User: The target is a putative protease from Enterobacteriaceae.
Target sequence: MAERTGLIIPLTRSLMAQVNAQMRPHFSKLPDGFHIGLNISVSYINAPTFIDDCLHYQRGFEGKAVKLMLEITEQEPLLLNGAVVDKLNTLHSRGFSIALDNFGTGYSGLSCRHELVFDYIKIDQSFVGRVTGEAPTSKLLDCVIEMARTLSLRIIAEGVETEAQRDYLNRQSIHLLQGYYF
Starting minibinder: MPPPPSFHLLSATLRLAGRTAEARLSPLLDAGDRDPRRRARARERLRELARALGLEYDERSGEASATFPIVAR

Computed backbone of the complex, before any changes:
């Protein structure tokens, strides 16, 4: 809703400022390499101020070795045009990590754009939860894993709740777990 | 060649939802790391950071979260 009304740009900019203000007093508590992911709409990427806004956000963490990550939901594949790719690659060259969030909807247009430099594909619990023993209950997870391997991307798996799920993911060379069971 | 990715104890994800945002603080662990002391350390540090940031810790998921309003600037 906000993404379609133009409110997404001022709201995301305000969120960046709030995040920096809230985190700054606690920098000493953050481990080195602490990842901060921010979901970004393609509408915001197209805004003329996007690059400058991201760089301003990054400067707010100066002096702390955090990893700032832009997470892009792959819901509108035709909106990842050359200008959007150029902006994302620019921010990547400035030290941002790029992650494709909620991946697995069969986006073929993105997989054909070899010029986008991105680091991660995030898969959610709906994919991980399909591991119910020796093999997944569907082939969709296997397809995502193979695509990531082909593109030399790393997968962050969310919602891992069982040792069986962890062991399966580990056998598939998926090394990063978010929301790891305890 | 760059060193292998370092083990990261904690991560945060921020998602906009209308005029609010959700912050979620999660452990970020290596799937092959079986050291229980690393898991215990991640849990301890996540609770400490969650308390400092006013996030609610969920014992079942091992994550902390809160929803907060976006204040226009």
């Amino acid at each position: 809703m906000a993404e379609r009304t133009g409110l997404i740009i001022p709201l995301t900019r305000s969120l960046m400022a709030q995040v920096n203000a809230q985190m700054r007093p606690h920098f000493s508590k953050l481990p080195d390499g602490f990842h901060i992911g921010l979901n970004i709409s393609v509408s915001y990427i197209n805004a003329p101020t996007f690059i400058d806004d991201c760089l301003h956000y990054q400067r707010g963490f100066e002096g702390k070795a955090v990893k700032l990550m832009l997470e892009i939901t792959e819901q509108e594949p035709l909106l990842l045009n050359g200008a959007v790719v150029d902006k994302l690659n620019t921010l990547h060259s400035r030290g941002f990590s790029i992650a494709l969030d909620n991946f697995g909807t069969g986006y073929s247009g993105l997989s054909c754009r070899h010029e986008l430099v991105f680091d991660y594909i995030k898969i959610d619990q709906s994919f991980v939860g399909r591991v119910t023993g020796e093999a997944p209950t569907s082939k969709l997870l296997d397809c995502v894993i193979e695509m990531a391997r082909t593109l030399s991307l790393r997968i962050i798996a969310e919602g891992v709740e069982t040792e069986a799920q962890r062991d399966y993911l580990n056998r598939q060379s998926i090394h990063l777990l978010q929301g790891y069971y305890f | 060649m760059p060193p292998p990715p370092s083990f990261h104890l904690l991560s945060a994800t921020l998602r906009l939802a209308g005029r609010t945002a959700e912050a979620r603080l999660s452990p970020l662990l290596d799937a092959g790391d079986r050291d229980p002391r690393r898991r215990a350390r991640a849990r301890e540090r996540l609770r400490e950071l969650a308390r400092a940031l006013g996030l609610e810790y969920d014992e079942r998921s091992g994550e902390a979260s809160a929803t907060f309003p976006i204040v226009a600037r």

Advisor: Every structure and outcome here is computed, so each verdict reflects a predicted interface rather than a laboratory measurement.

User: In the first step, what do A31I, R45E and E48W do to the binder?

Advisor: Together they are computed to be unfavorable. The binder's A31, in a loop, rests against target N170, H175 and L177 and forms a backbone hydrogen bond with H175. Isoleucine keeps the packing but loses that bond. In the binder's helix, E45 gives up arginine's contacts with target K29 and P31, while W48 newly packs against K29. The starting sequence remains the working design.

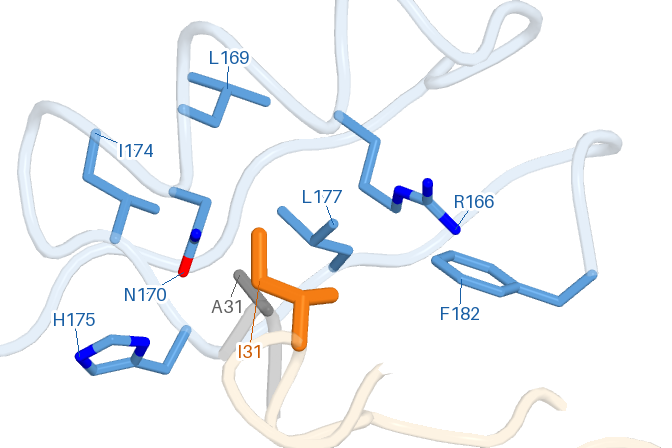
A31I near target N170, H175 and L177, with the old side chain gray, the new one orange and target residues blue. Only one of the repeated predictions is pictured each time, with dashes for its possible hydrogen bonds; the text goes by what most predictions agree on, which may be fewer bonds.

User: What about A31M, R39W and I70H?

Advisor: The predicted loss is large, and no reliable binding arrangement emerges. Besides enlarging A31, this step replaces helix residue R39, which lay against target Y180, and puts polar histidine where I70 met target L11, S14 and L15. Any of the three could be responsible.

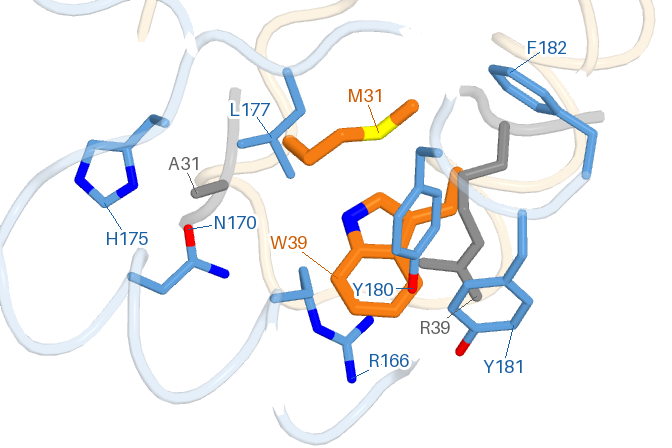
A31M and R39W with target R166, N170, H175, L177 and Y180.

User: And R15Y with A31L?

Advisor: The pair underperforms in silico. In the binder's first strand, Y15 loses arginine's contact with target N39. L31 keeps the backbone bond to target H175, but its packing shifts from N170 and H175 toward R166 and Y180. That site may have little room beyond alanine's methyl group, though the mutations are not separated.

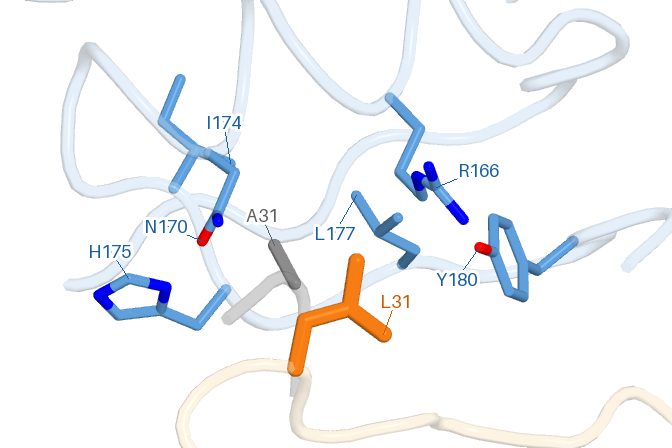
A31L among target R166, N170, H175, L177 and Y180.

User: How do L25M and D30S fare?

Advisor: The ranking is essentially unchanged, so neither is kept. Both sit in the binder's second strand. Methionine covers target F34 as leucine did, a conservative hydrophobic exchange, and position 30 only grazes target H175 with either side chain.

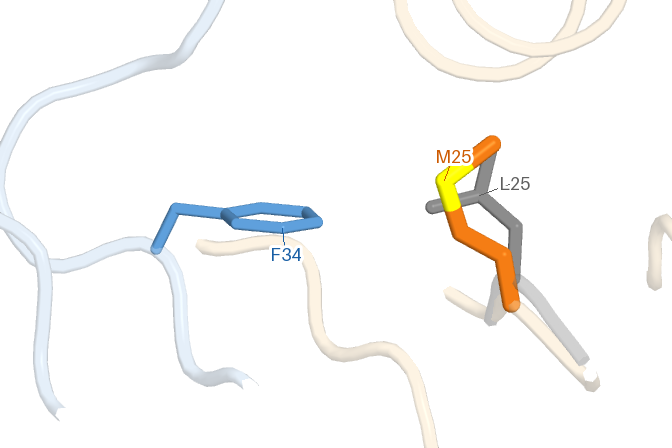
L25M beside target F34.

User: Suppose the mutations are L25K and F68W.

Advisor: That design ranks far lower, with no dependable placement on the target. Lysine puts a charge where leucine covered target F34, and tryptophan enlarges the ring that met target L15 from the binder's fourth strand. Either could disrupt hydrophobic packing.

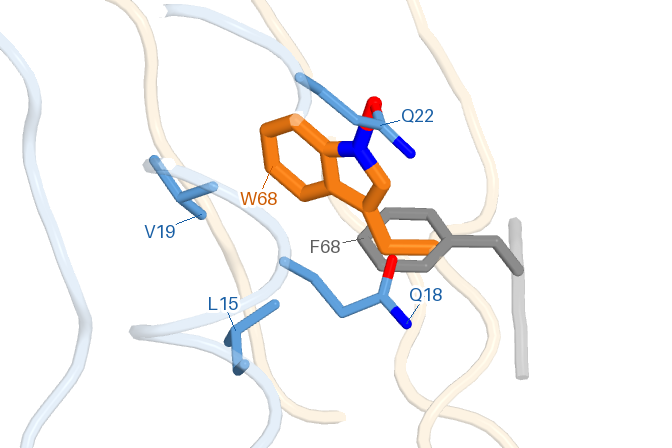
F68W near target L15, Q18 and V19.

User: What happens with A12Q, E63R and F68W?

Advisor: The predicted effect is strongly negative, and the complex cannot be modelled with confidence. The binder's A12 touches target F34 while its backbone pairs with target H35 and G37, so glutamine may crowd that junction between strands. E63 had only brushed target G179. F68W appears in both this loss and the previous one, making it suspect without proving it responsible.

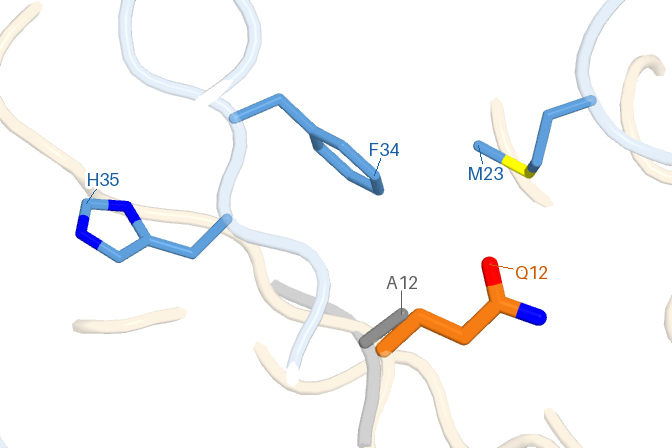
A12Q with target M23, F34 and H35.

User: What about R43V and R45W in the helix?

Advisor: They make no appreciable predicted difference. V43 gains packing against target F182. W45 still touches target P31 but loses arginine's hydrogen bond to the backbone of target K29. That bond may be dispensable, or the changes may offset each other.

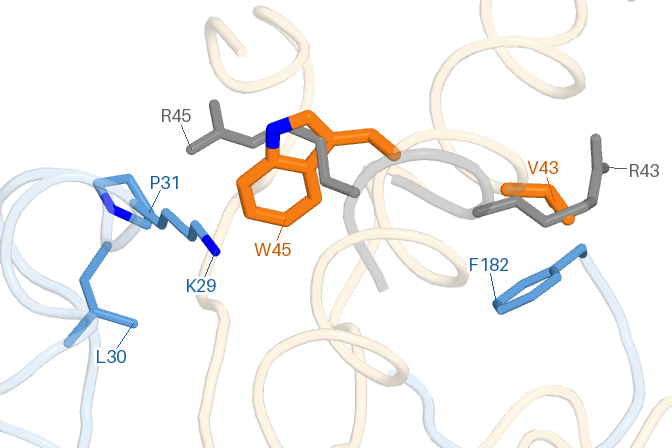
R45W and R43V near target K29, P31 and F182.

User: And D30R, A31V and E48K?

Advisor: This combination ranks lower. V31 retains alanine's contacts and adds target R166, R30 hardly reaches target H175, and K48 finds no consistent partner. These contacts do not explain the loss. Still, every enlargement of A31 so far belongs to a losing design, always alongside other mutations.

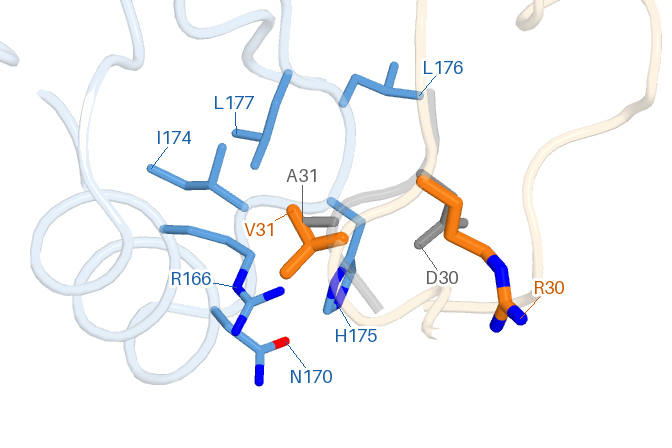
A31V and D30R with target R166, N170, H175 and L177.

User: How does L14F with L29K compare?

Advisor: It comes out about level with the working design. In the first strand, F14 preserves the backbone bonds to target G37 and N39 and extends its packing from target V19 to M23 and I36. In the second, K29 keeps its backbone bond to target L177 but leaves Y180. A larger hydrophobe seems to fit at 14, without a net gain here.

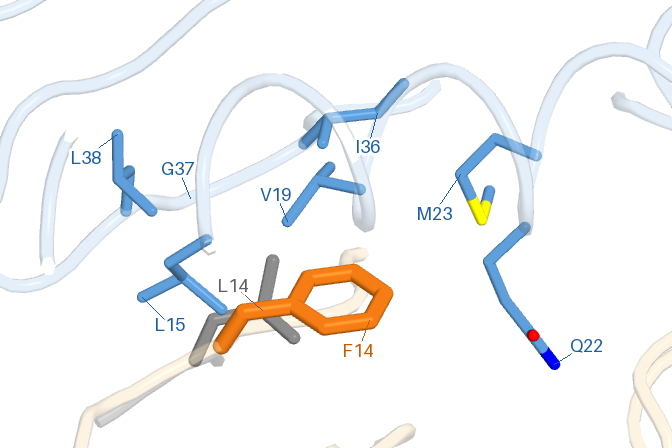
L14F among target V19, M23, I36 and G37.

User: What do A12H and L14N do?

Advisor: They bring a large predicted loss, leaving no credible pose. Both binder positions pair with the target strand running from H35 to N39. Histidine adds bulk beside target F34, as glutamine did, and asparagine puts a polar amide where leucine met target V19. This stretch probably needs a small residue at 12, a hydrophobic one at 14, or both.

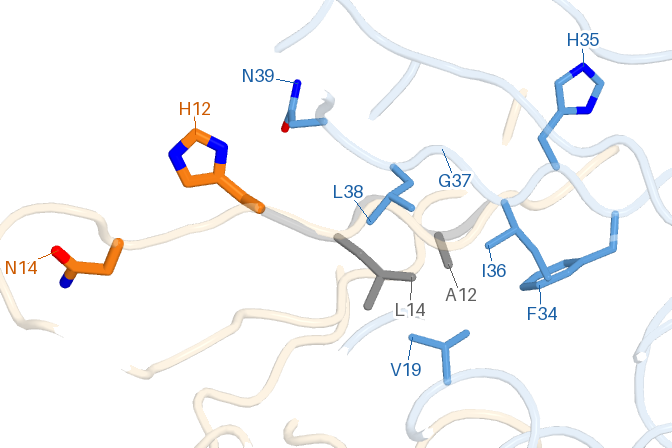
L14N and A12H, overlaid on the earlier design's pose, with target V19, F34, H35, G37 and N39.

User: What about I70K and R73Y in the C-terminal tail?

Advisor: These are computed to be highly unfavorable, and the binder's placement becomes uncertain. R73 barely reached target S14, whereas I70 lay against target L11, S14 and L15. Losing that hydrophobic contact is the likelier cause, consistent with the earlier design containing I70H.

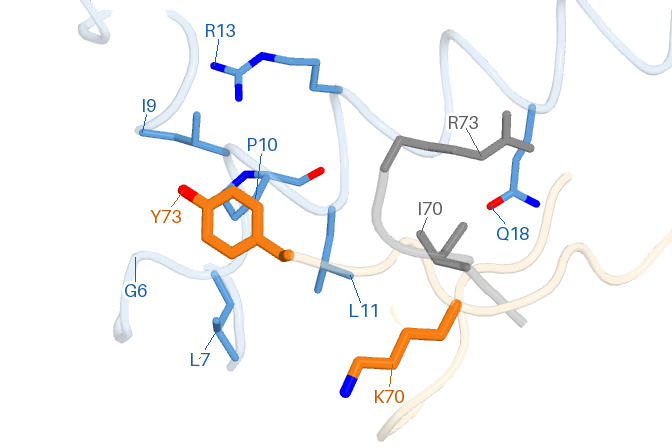
I70K and R73Y, overlaid on the earlier design's pose, near target L7, P10, L11 and Q18.

User: And L16A with G62D?

Advisor: The pair underperforms badly in silico, with no trustworthy arrangement of the complex. Alanine removes most of the first-strand side chain that covered target I8 and L11. G62 had no stable target contact, but replacing a glycine in the fourth strand could strain the binder's own fold.

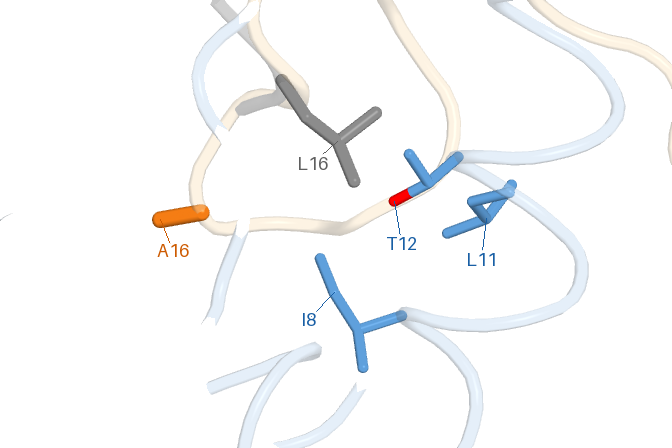
L16A, overlaid on the earlier design's pose, with target I8, L11 and T12.

User: What comes of P5S and H8E?

Advisor: The predicted effect is neutral. Near the binder's N-terminus, S5 loses proline's contact with target R154, and E8 stays against target G33 without histidine's hydrogen bond. These interactions appear to contribute little. The working design is still the starting sequence.

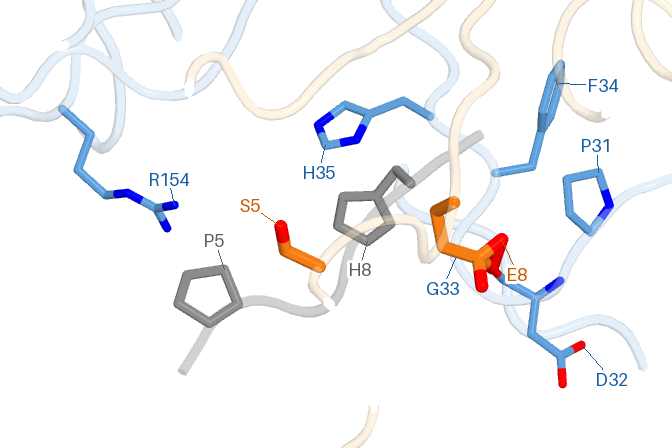
H8E and P5S near target G33 and R154.

User: How about L10Y, L29F and A52L?

Advisor: This is a predicted gain, and all three enter the working design. Y10 keeps leucine's packing on target P31 and F34 and adds a backbone bond to target H35. F29 retains its backbone bond to target L177 but leaves Y180, while L52, in the helix, keeps alanine's contacts with target H26 and K29. The binder's T13 also switches its hydrogen bond from target Q178 to E71.

Both new bonds appeared in earlier steps that brought no gain, so they are not a sufficient explanation. The larger side chains may fill the interface better, but none can be credited alone.

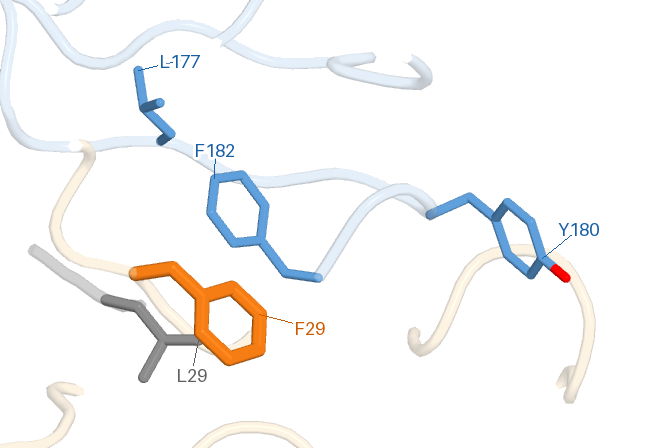
L29F with target L177, Y180 and F182.

User: From there, what do Y10M, R39K and L49M do?

Advisor: The ranking holds roughly steady, and they are not carried forward. M10 keeps target F34 and the H35 backbone bond but loses P31. K39 remains near the like-charged target R166 and gives up arginine's contact with F182 in the working design. In the helix, M49 trades target P31 for L30. These positions seem to tolerate such substitutions.

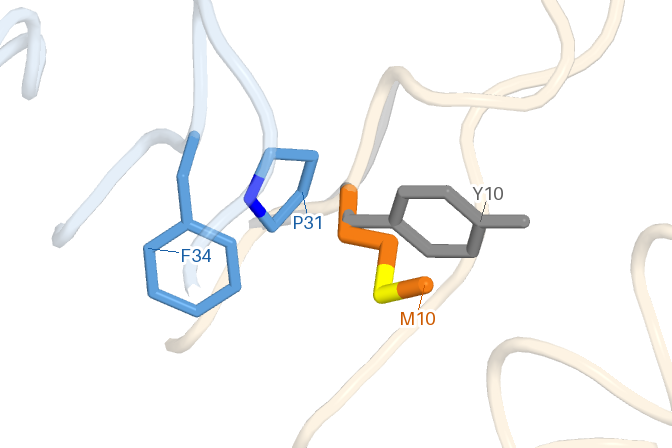
Y10M beside target P31 and F34.

User: What about S11V and I70V?

Advisor: They outperform the working design in silico, and both are kept. V11 lies against target H35 as serine did, and valine's branched side chain generally suits a strand. V70 holds target L11 and S14 and restores a contact with L15 that isoleucine had lost in the working design. The binder's V71 gains a backbone hydrogen bond to target S14, and its A72 settles against target P10 and L11. A slightly smaller hydrophobe may let the tail sit closer.

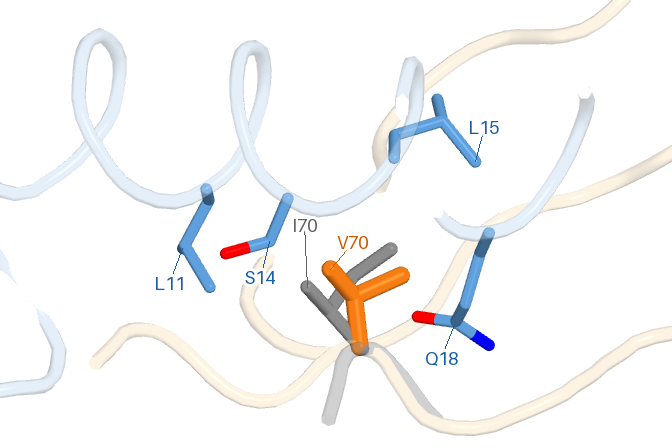
I70V with target L11, S14, L15 and Q18.

User: And V11A with L52R?

Advisor: The predicted effect is sharply negative, so the working design stands. A11 scarcely touches target H35. R52 loses both the packing and the backbone hydrogen bond with target H26, keeping only target K29, whose positive charge may repel it. Both sites lose contact, and their shares of the loss cannot be separated.

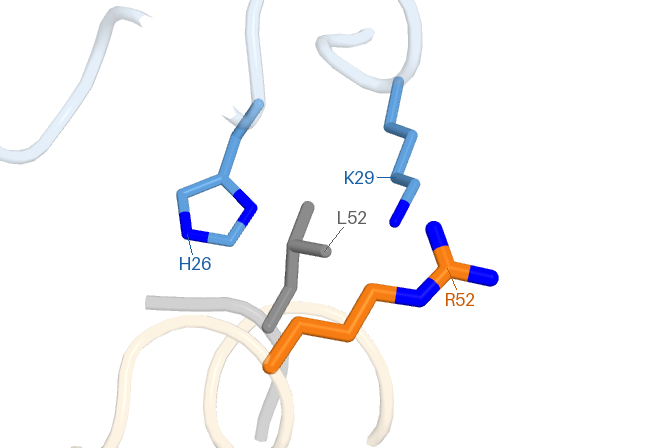
L52R beside target H26 and K29.

User: What do S26V and G32R do?

Advisor: The design ranks higher, and both mutations are adopted. In the second strand, V26 packs against target Q178, which serine only grazed. In the following loop, R32 lies against target H175, whereas glycine merely brushed N170. Each turns a marginal position into a contact, plausibly extending the interface around the unchanged A31.

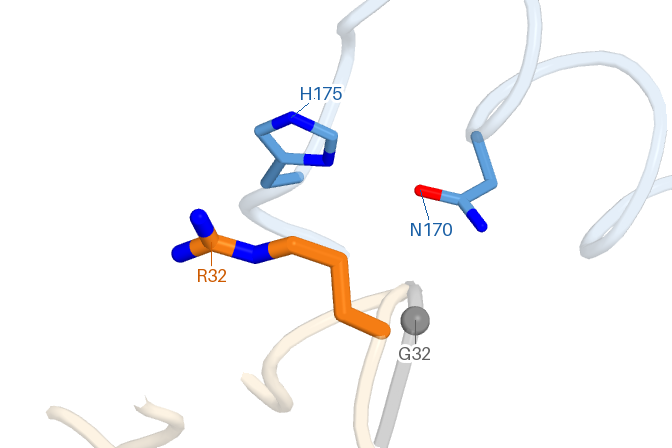
G32R near target N170 and H175.

User: Which design is best overall?

Advisor: That last working design, which carries L10Y, S11V, S26V, L29F, G32R, A52L and I70V. It ranks far above the start, and its interface is predicted with confidence.
Final sequence: MPPPPSFHLYVATLRLAGRTAEARLVPLFDARDRDPRRRARARERLRELARLLGLEYDERSGEASATFPVVAR

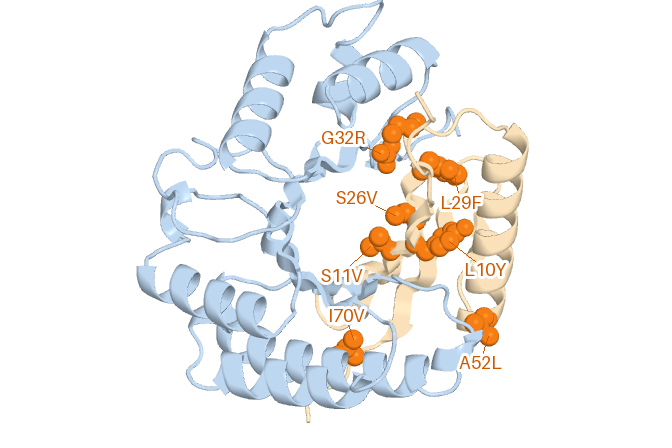
The final complex, with the target pale blue, the binder pale orange and side chains that differ from the start shown as orange spheres.

User: So what does this target want from a binder?

Advisor: The predictions favor backbone pairing supported by well-sized hydrophobic side chains. Binder positions 10, 12 and 14 pair with target H35, G37 and N39, while 29 and 31 bond to target L177 and H175. The favored pattern has tyrosine or methionine at 10, valine at 11, alanine at 12 and 31, and leucine or phenylalanine at 14.

Around that core, the predictions favor leucine or methionine at 25 against target F34, leucine at 52 against target H26 and K29, and binder L16, F68 and V70 covering target L11 and L15. The binder's V26, F29 and R32 add packing on target Q178, F182 and H175. Its R34 forms salt bridges with target E163 and D167, though that position is never varied.

The changes to avoid are extra bulk at 12 or 31, polar or charged residues at 14, 25 or 70, a shortened side chain at 16, tryptophan at 68, and alanine at 11 combined with arginine at 52. Because every step combines mutations, these preferences are inferences from predicted patterns.